Substitutions in a minibinder against a Rhodococcus MmcQ/YjbR protein

The target was an MmcQ/YjbR family DNA-binding protein from Rhodococcus, possibly one domain of it.

Target sequence: MAHPVRFDDDDALLRRVRELALGFPGAAEKVSHGRPQFFTTKTFAVYGATVKGDHHSSRWARSLQFLPDPDEHDALVGDTRFFVPAYWGPAGWLGLDLTVAEPDWDEVRELIDMSYRRTATRRLVAELDARS

The starting design was a largely helical minibinder of 86 residues: SLAEQIEEAALEIDDLPAFLFMMLQQNGFFGLDENEEDDEIAARLFEGYAGNIRNPASRRLFRRFLREYLQKRREYERLVRQYRAQ

The two are predicted to dock like this:
Amino acid sequence: MAHPVRFDDDDALLRRVRELALGFPGAAEKVSHGRPQFFTTKTFAVYGATVKGDHHSSRWARSLQFLPDPDEHDALVGDTRFFVPAYWGPAGWLGLDLTVAEPDWDEVRELIDMSYRRTATRRLVAELDARS
Amino acid sequence: SLAEQIEEAALEIDDLPAFLFMMLQQNGFFGLDENEEDDEIAARLFEGYAGNIRNPASRRLFRRFLREYLQKRREYERLVRQYRAQ
């Protein structure tokens, strides 16, 4: 089954997310089922999310999916910029709608950092820490 | 129309394999062909790996969404057969 492309490669928000994500040790990009994914051995960020029950909707097309620390989950989702994505949500992932307001790119970096630390190997996290 | 229903059904199943592959990664299974388009091969792959997920909660979640994936693929296939029979 062919997978439609669900992003615009000229999307300025995607380009900023890509720049941040690819700055992490060992990070690479792939397209999985029409969405950009950023990964080492495990995926730590996805650009874009589906609205369950309305798969034609572009509501979350310009968003960041990430895996927060469990302790942060409820506090983050209490902010209206964040949402629980289809399918990935039950596994603990959250989404940030990058279109609600001007993104705070330091905040975005911290969210990606948190997700990266939960998914990457100890060696890669040690390499990240050495960059401080 | 039937063509529109087929398009909608195809969109509904695109996110489930991505999620299922992510769950396999999170449970230590790497190097899989994540864009496998043959539905029989993909289904057999997911079913085979499901038994190797050691964490019971993860295994239950994986099987729940695998069942949803298989159900939605059967509906997609039914619509395509109906369309071809016109």

The site on the target included an aromatic patch (Y87, W88 and W93, with P90 and A91), the N-terminus, and loops bearing H33, T41 to T43, and T50 to H56. All structures and binding outcomes described here were predicted by a model rather than measured. Each mutant was compared with the parent sequence, meaning the best design up to that point.

The first mutant, K72W, replaced a lysine in binder helix 3 that only grazed target Y87. Predicted affinity decreased sharply, and the model could not place the binder with confidence. The bulky indole may not have fitted there, though so slight a contact explained little.

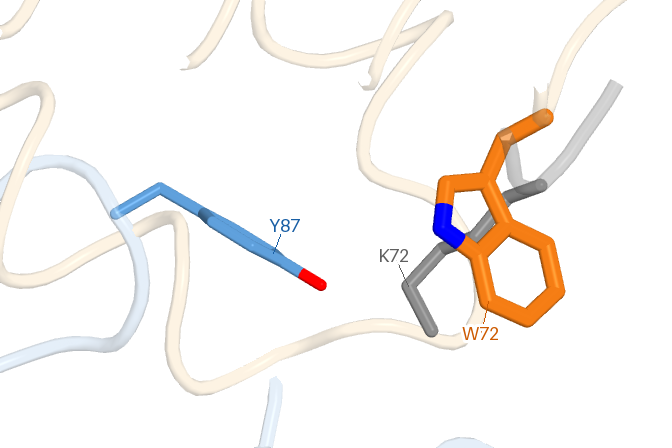
K72W laid onto the parent's pose near target Y87, with the old side chain gray, the new one orange and target residues blue. Dashes in these pictures mark polar contacts in a single prediction; the text counts only contacts that most of the models share.

L11Q changed a helix 1 leucine that lay against target H56 and hydrogen-bonded through its backbone to target H55. This mutant was expected to be a stronger binder. The glutamine hydrogen-bonded to H56, and binder E12 gained a hydrogen bond to H55, suggesting that this polar loop suited an amide better than a hydrocarbon. L11Q was carried forward.

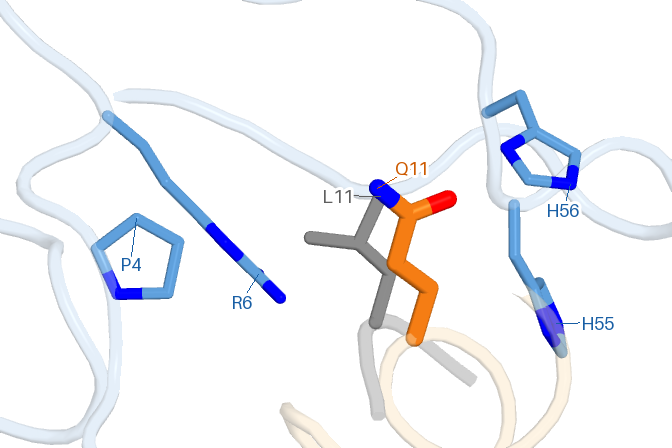
L11Q with target P4, R6, H55 and H56.

E34D shortened a binder loop glutamate that formed a salt bridge with target K30. The substitution was predicted to be deleterious. Aspartate kept the bridge and added hydrogen bonds to target S32 and H33, while elsewhere some contacts formed and binder E12 lost its bond to H55. The contacts did not readily explain the decline.

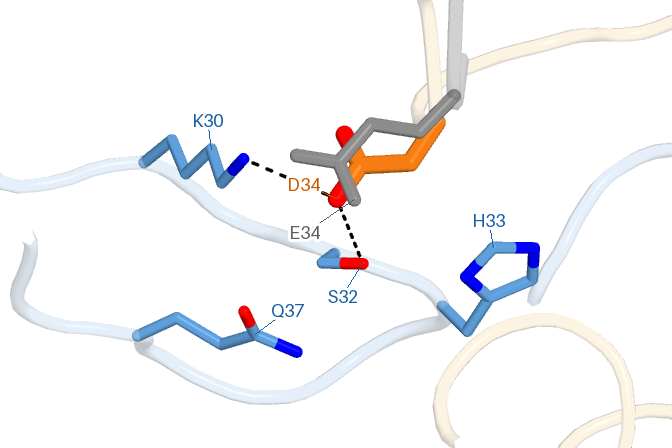
E34D with target K30, S32, H33 and Q37.

In helix 3, F65M replaced a ring that rested on target Y87 and P90. By the model, the mutant was far less likely to bind, and no reliable pose emerged. Methionine is hydrophobic too, but probably could not replace a flat, rigid face against tyrosine and proline.

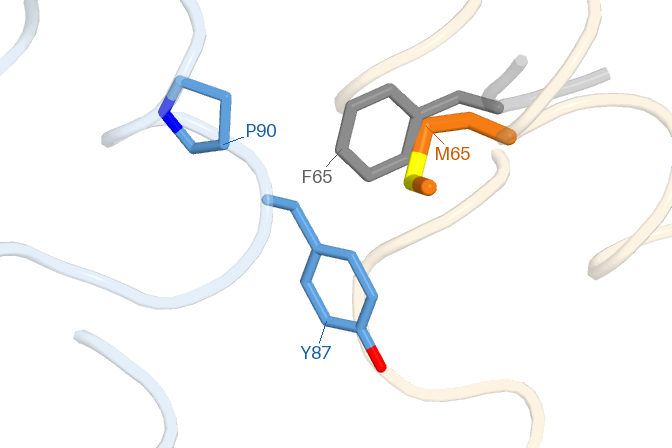
F65M with target Y87 and P90.

Q11L/F65K changed both the glutamine bonded to target H56 and that same phenylalanine. Predicted affinity fell steeply, leaving the binder's placement uncertain. Because the starting design had docked with L11, the likelier cause was the charged lysine in a position suited to a ring.

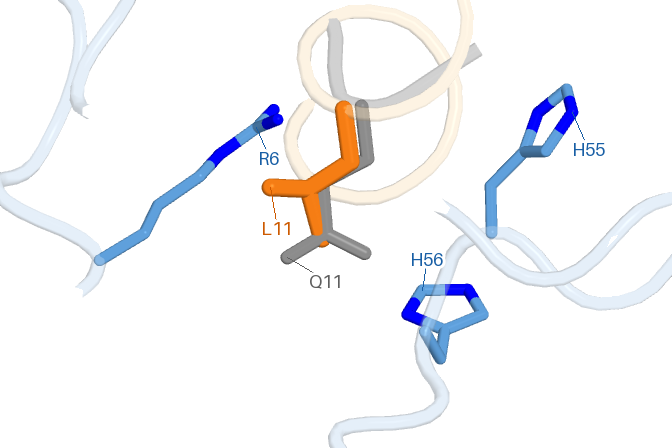
Q11L laid onto the parent's pose, with target R6, H55 and H56.

E68D shortened a helix 3 glutamate that just brushed target Y87 in the parent sequence. A much weaker binder was expected, and the model settled on no convincing complex. E68 had formed a salt bridge with target K52 in the starting design, so reach may have mattered, but the parent's contacts did not account for the loss.

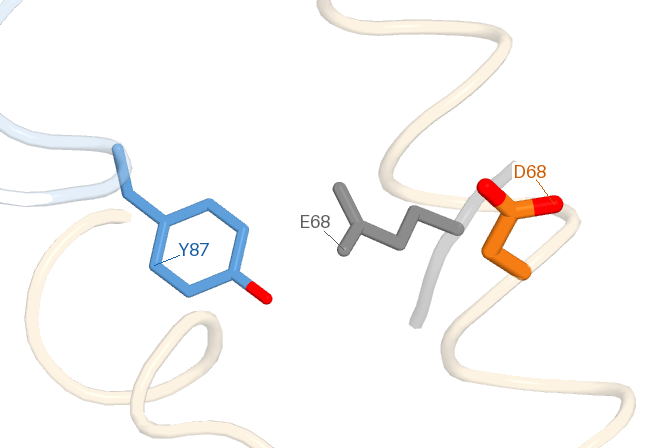
E68D with target Y87.

F19H altered a helix 1 phenylalanine nestled against target Y87, W88 and A91. The model predicted it to be strongly deleterious. Histidine still touched Y87 and W88 but not A91, and binder E12 lost its bond to H55. A smaller, more polar ring presumably covered this hydrophobic patch less well.

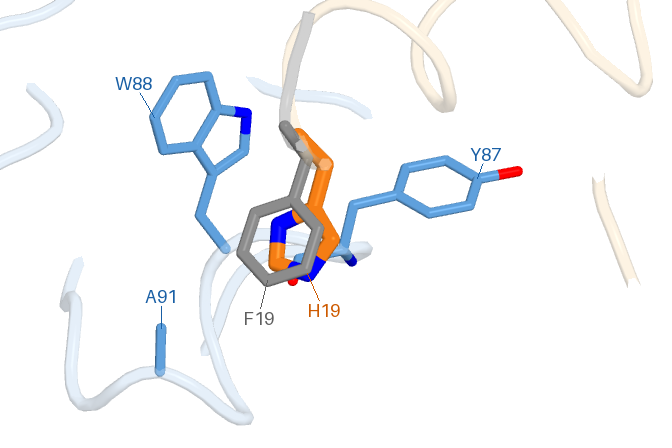
F19H with target Y87, W88 and A91.

D15R reversed the charge of a helix 1 aspartate that formed salt bridges with target R6 and R35, hydrogen-bonded to T50 and touched Y87. Binding became far less likely, by the model, which gave no dependable pose. A long cation beside two target arginines would plausibly have turned attraction into repulsion.

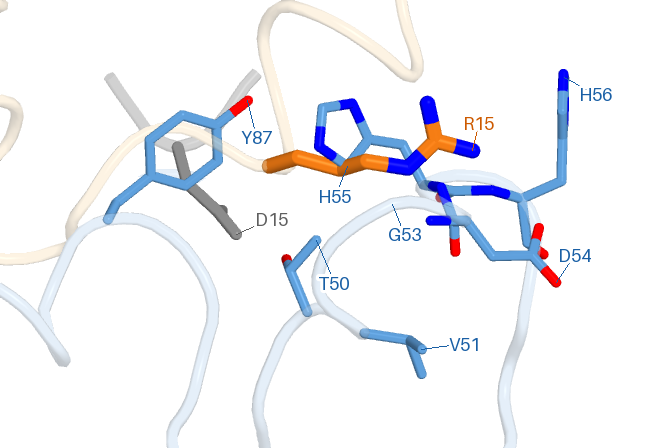
D15R laid onto the parent's pose, with target T50, H55, Y87 and nearby residues.

A18Y/E34S enlarged a helix 1 alanine lying against target H33 and removed the carboxylate paired with target K30. Predicted affinity decreased greatly, and the binder could not be confidently positioned. Crowding by tyrosine, loss of the salt bridge, or both could have been responsible.

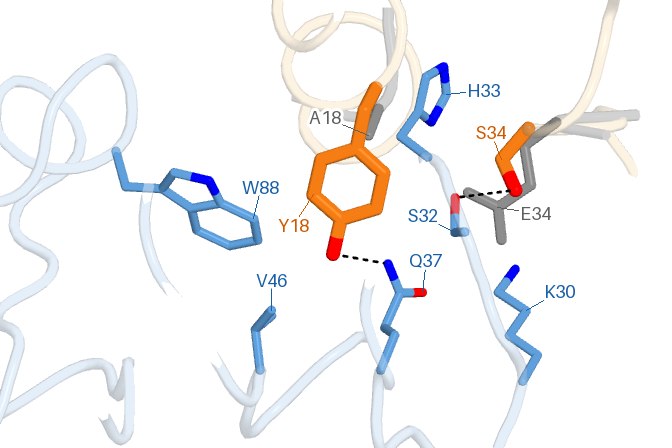
A18Y/E34S with target K30, S32, H33 and W88.

Q11G/Q26N changed two helix 1 glutamines, the first bonded to target H56 and the second only skimming target K42 and W93. This mutant was expected to be a much stronger binder. G11 made little contact with H55, while N26 settled against K42 and T43 and hydrogen-bonded to the T43 backbone. Elsewhere, binder E8 came to rest on H55, D14 exchanged its R6 salt bridge for a backbone hydrogen bond, and D15 lost its bond to T50. The shorter amide may have fitted the target backbone better, and glycine may have made room for the histidine loop, but neither substitution was tested alone. Both entered the parent sequence.

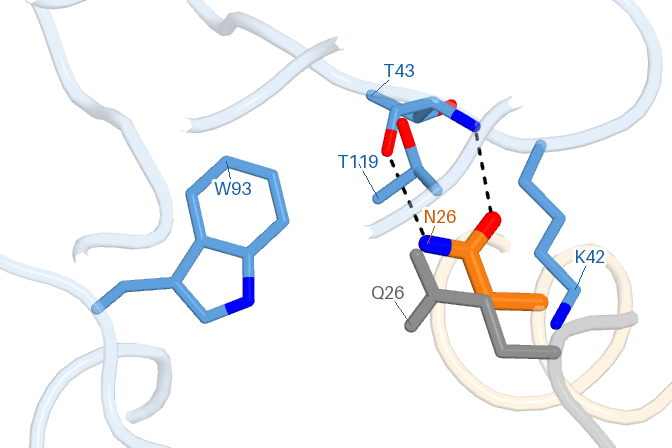
Q26N with target K42, T43, W93 and T119.

P17S replaced a helix 1 proline that leaned on target H33. Predicted affinity increased. Serine kept that contact and added a hydrogen bond to H33, while binder E7 took over from E8 in bonding to target H56. The hydroxyl probably helped, as might the restored backbone NH, which proline lacks. P17S was retained.

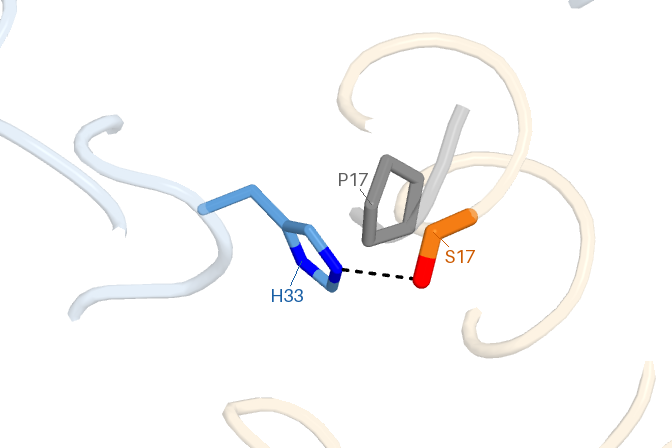
P17S with target H33.

I13L swapped a helix 1 isoleucine touching target M1 for its isomer. The substitution was predicted to be neutral. Leucine made the same contact, so either aliphatic shape apparently served, and the parent sequence kept I13.

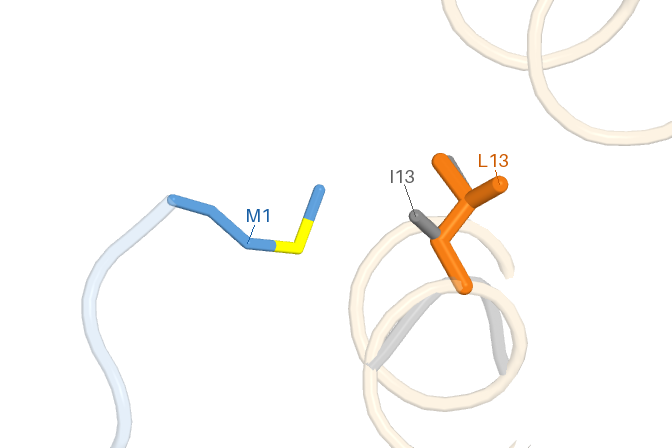
I13L with target M1.

D14Q removed the charge from a helix 1 residue that hydrogen-bonded to target H3 and touched H33. Predicted affinity was essentially unchanged. Glutamine merely lay against H3, suggesting that the lost bond was dispensable. The substitution was not kept.

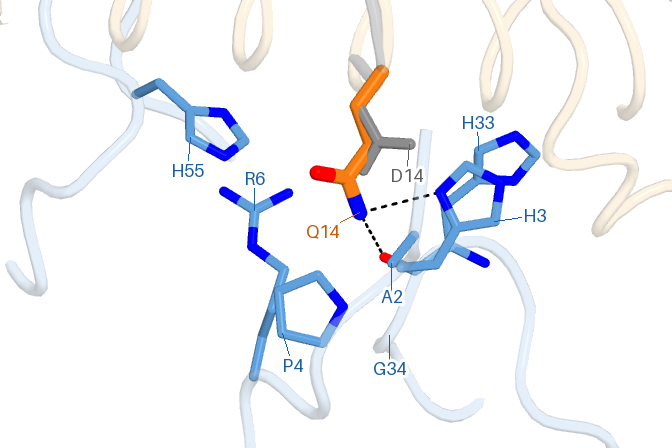
D14Q with target H3, R6, H33 and nearby residues.

N26W put a large ring in place of the asparagine that touched target K42 and bonded to the T43 backbone. The model judged this mutant less likely to bind. Tryptophan reached target K42, L67, W93 and T119 but gave up the hydrogen bond. Binder Q25 shifted its bonding from K30 to T43, and E7 lost its bond to H56. Broader packing apparently did not compensate for a well-placed small amide, so N26 stayed.

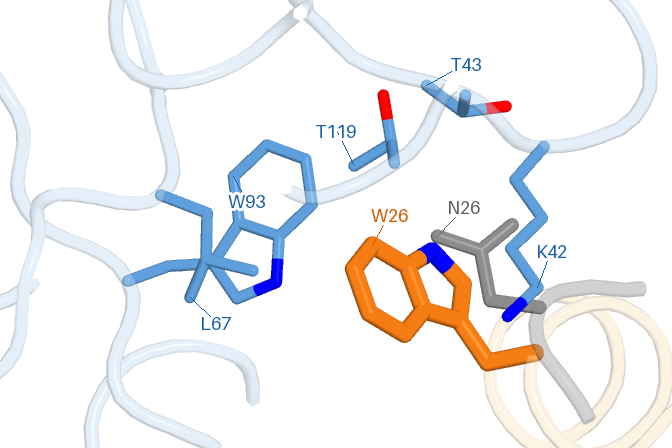
N26W with target K42, T43, L67, W93 and T119.

F30Y added a hydroxyl to a binder loop phenylalanine that rested on target T41. The mutant was expected to bind about as well as the parent sequence, which was kept. Tyrosine touched T41 likewise, with no new hydrogen bond.

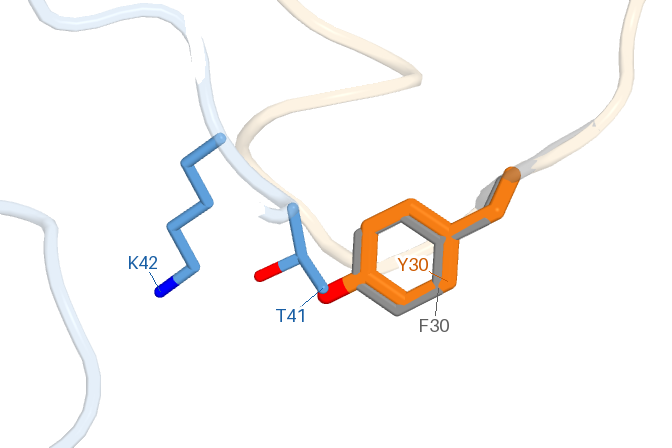
F30Y with target T41 and K42.

F30N replaced the same ring on target T41 with a small amide. This was predicted to be neutral and was not adopted. Asparagine scarcely reached T41, while binder Q25 gained a hydrogen bond to T43. The ring probably contributed little, unless that bond offset its loss.

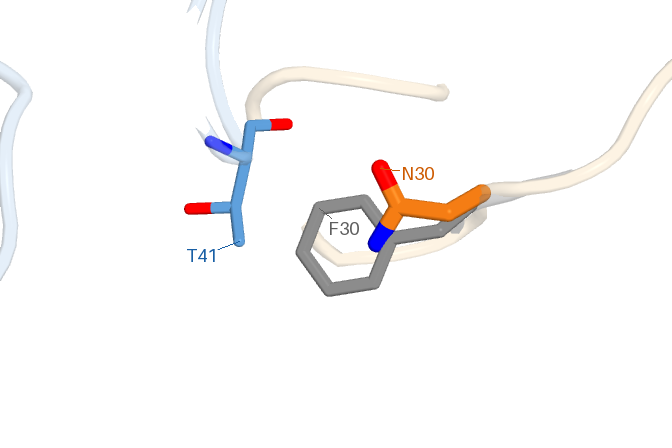
F30N with target T41.

The best design overall differed from the start by L11G/P17S/Q26N. It was expected to be a much stronger binder, and its interface was modelled with confidence.

Final sequence: SLAEQIEEAAGEIDDLSAFLFMMLQNNGFFGLDENEEDDEIAARLFEGYAGNIRNPASRRLFRRFLREYLQKRREYERLVRQYRAQ

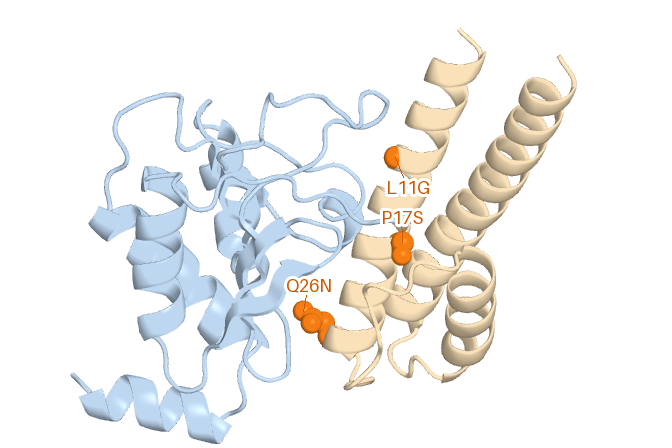
The final complex, with the target pale blue, the binder pale orange and the side chains that differ from the start as orange spheres.

The predictions favored a binder that covered the target's aromatic patch with phenylalanines at 19 and 65, alongside L16, M22 and L61. They favored an acid at binder position 15, facing target R6, and glutamates over aspartates at 34 and 68, which paired with target K30 and K52 in the final model. Small residues suited the surrounding loops: serine at 17 for target H33, and asparagine at 26 for the T43 backbone, together with glycine at 11 beside H55. Binder positions 13, 14 and 30 tolerated the substitutions tried. The predictions argued against histidine at 19, methionine or lysine at 65, arginine at 15, tryptophan at 26 or 72, and tyrosine at 18 combined with serine at 34.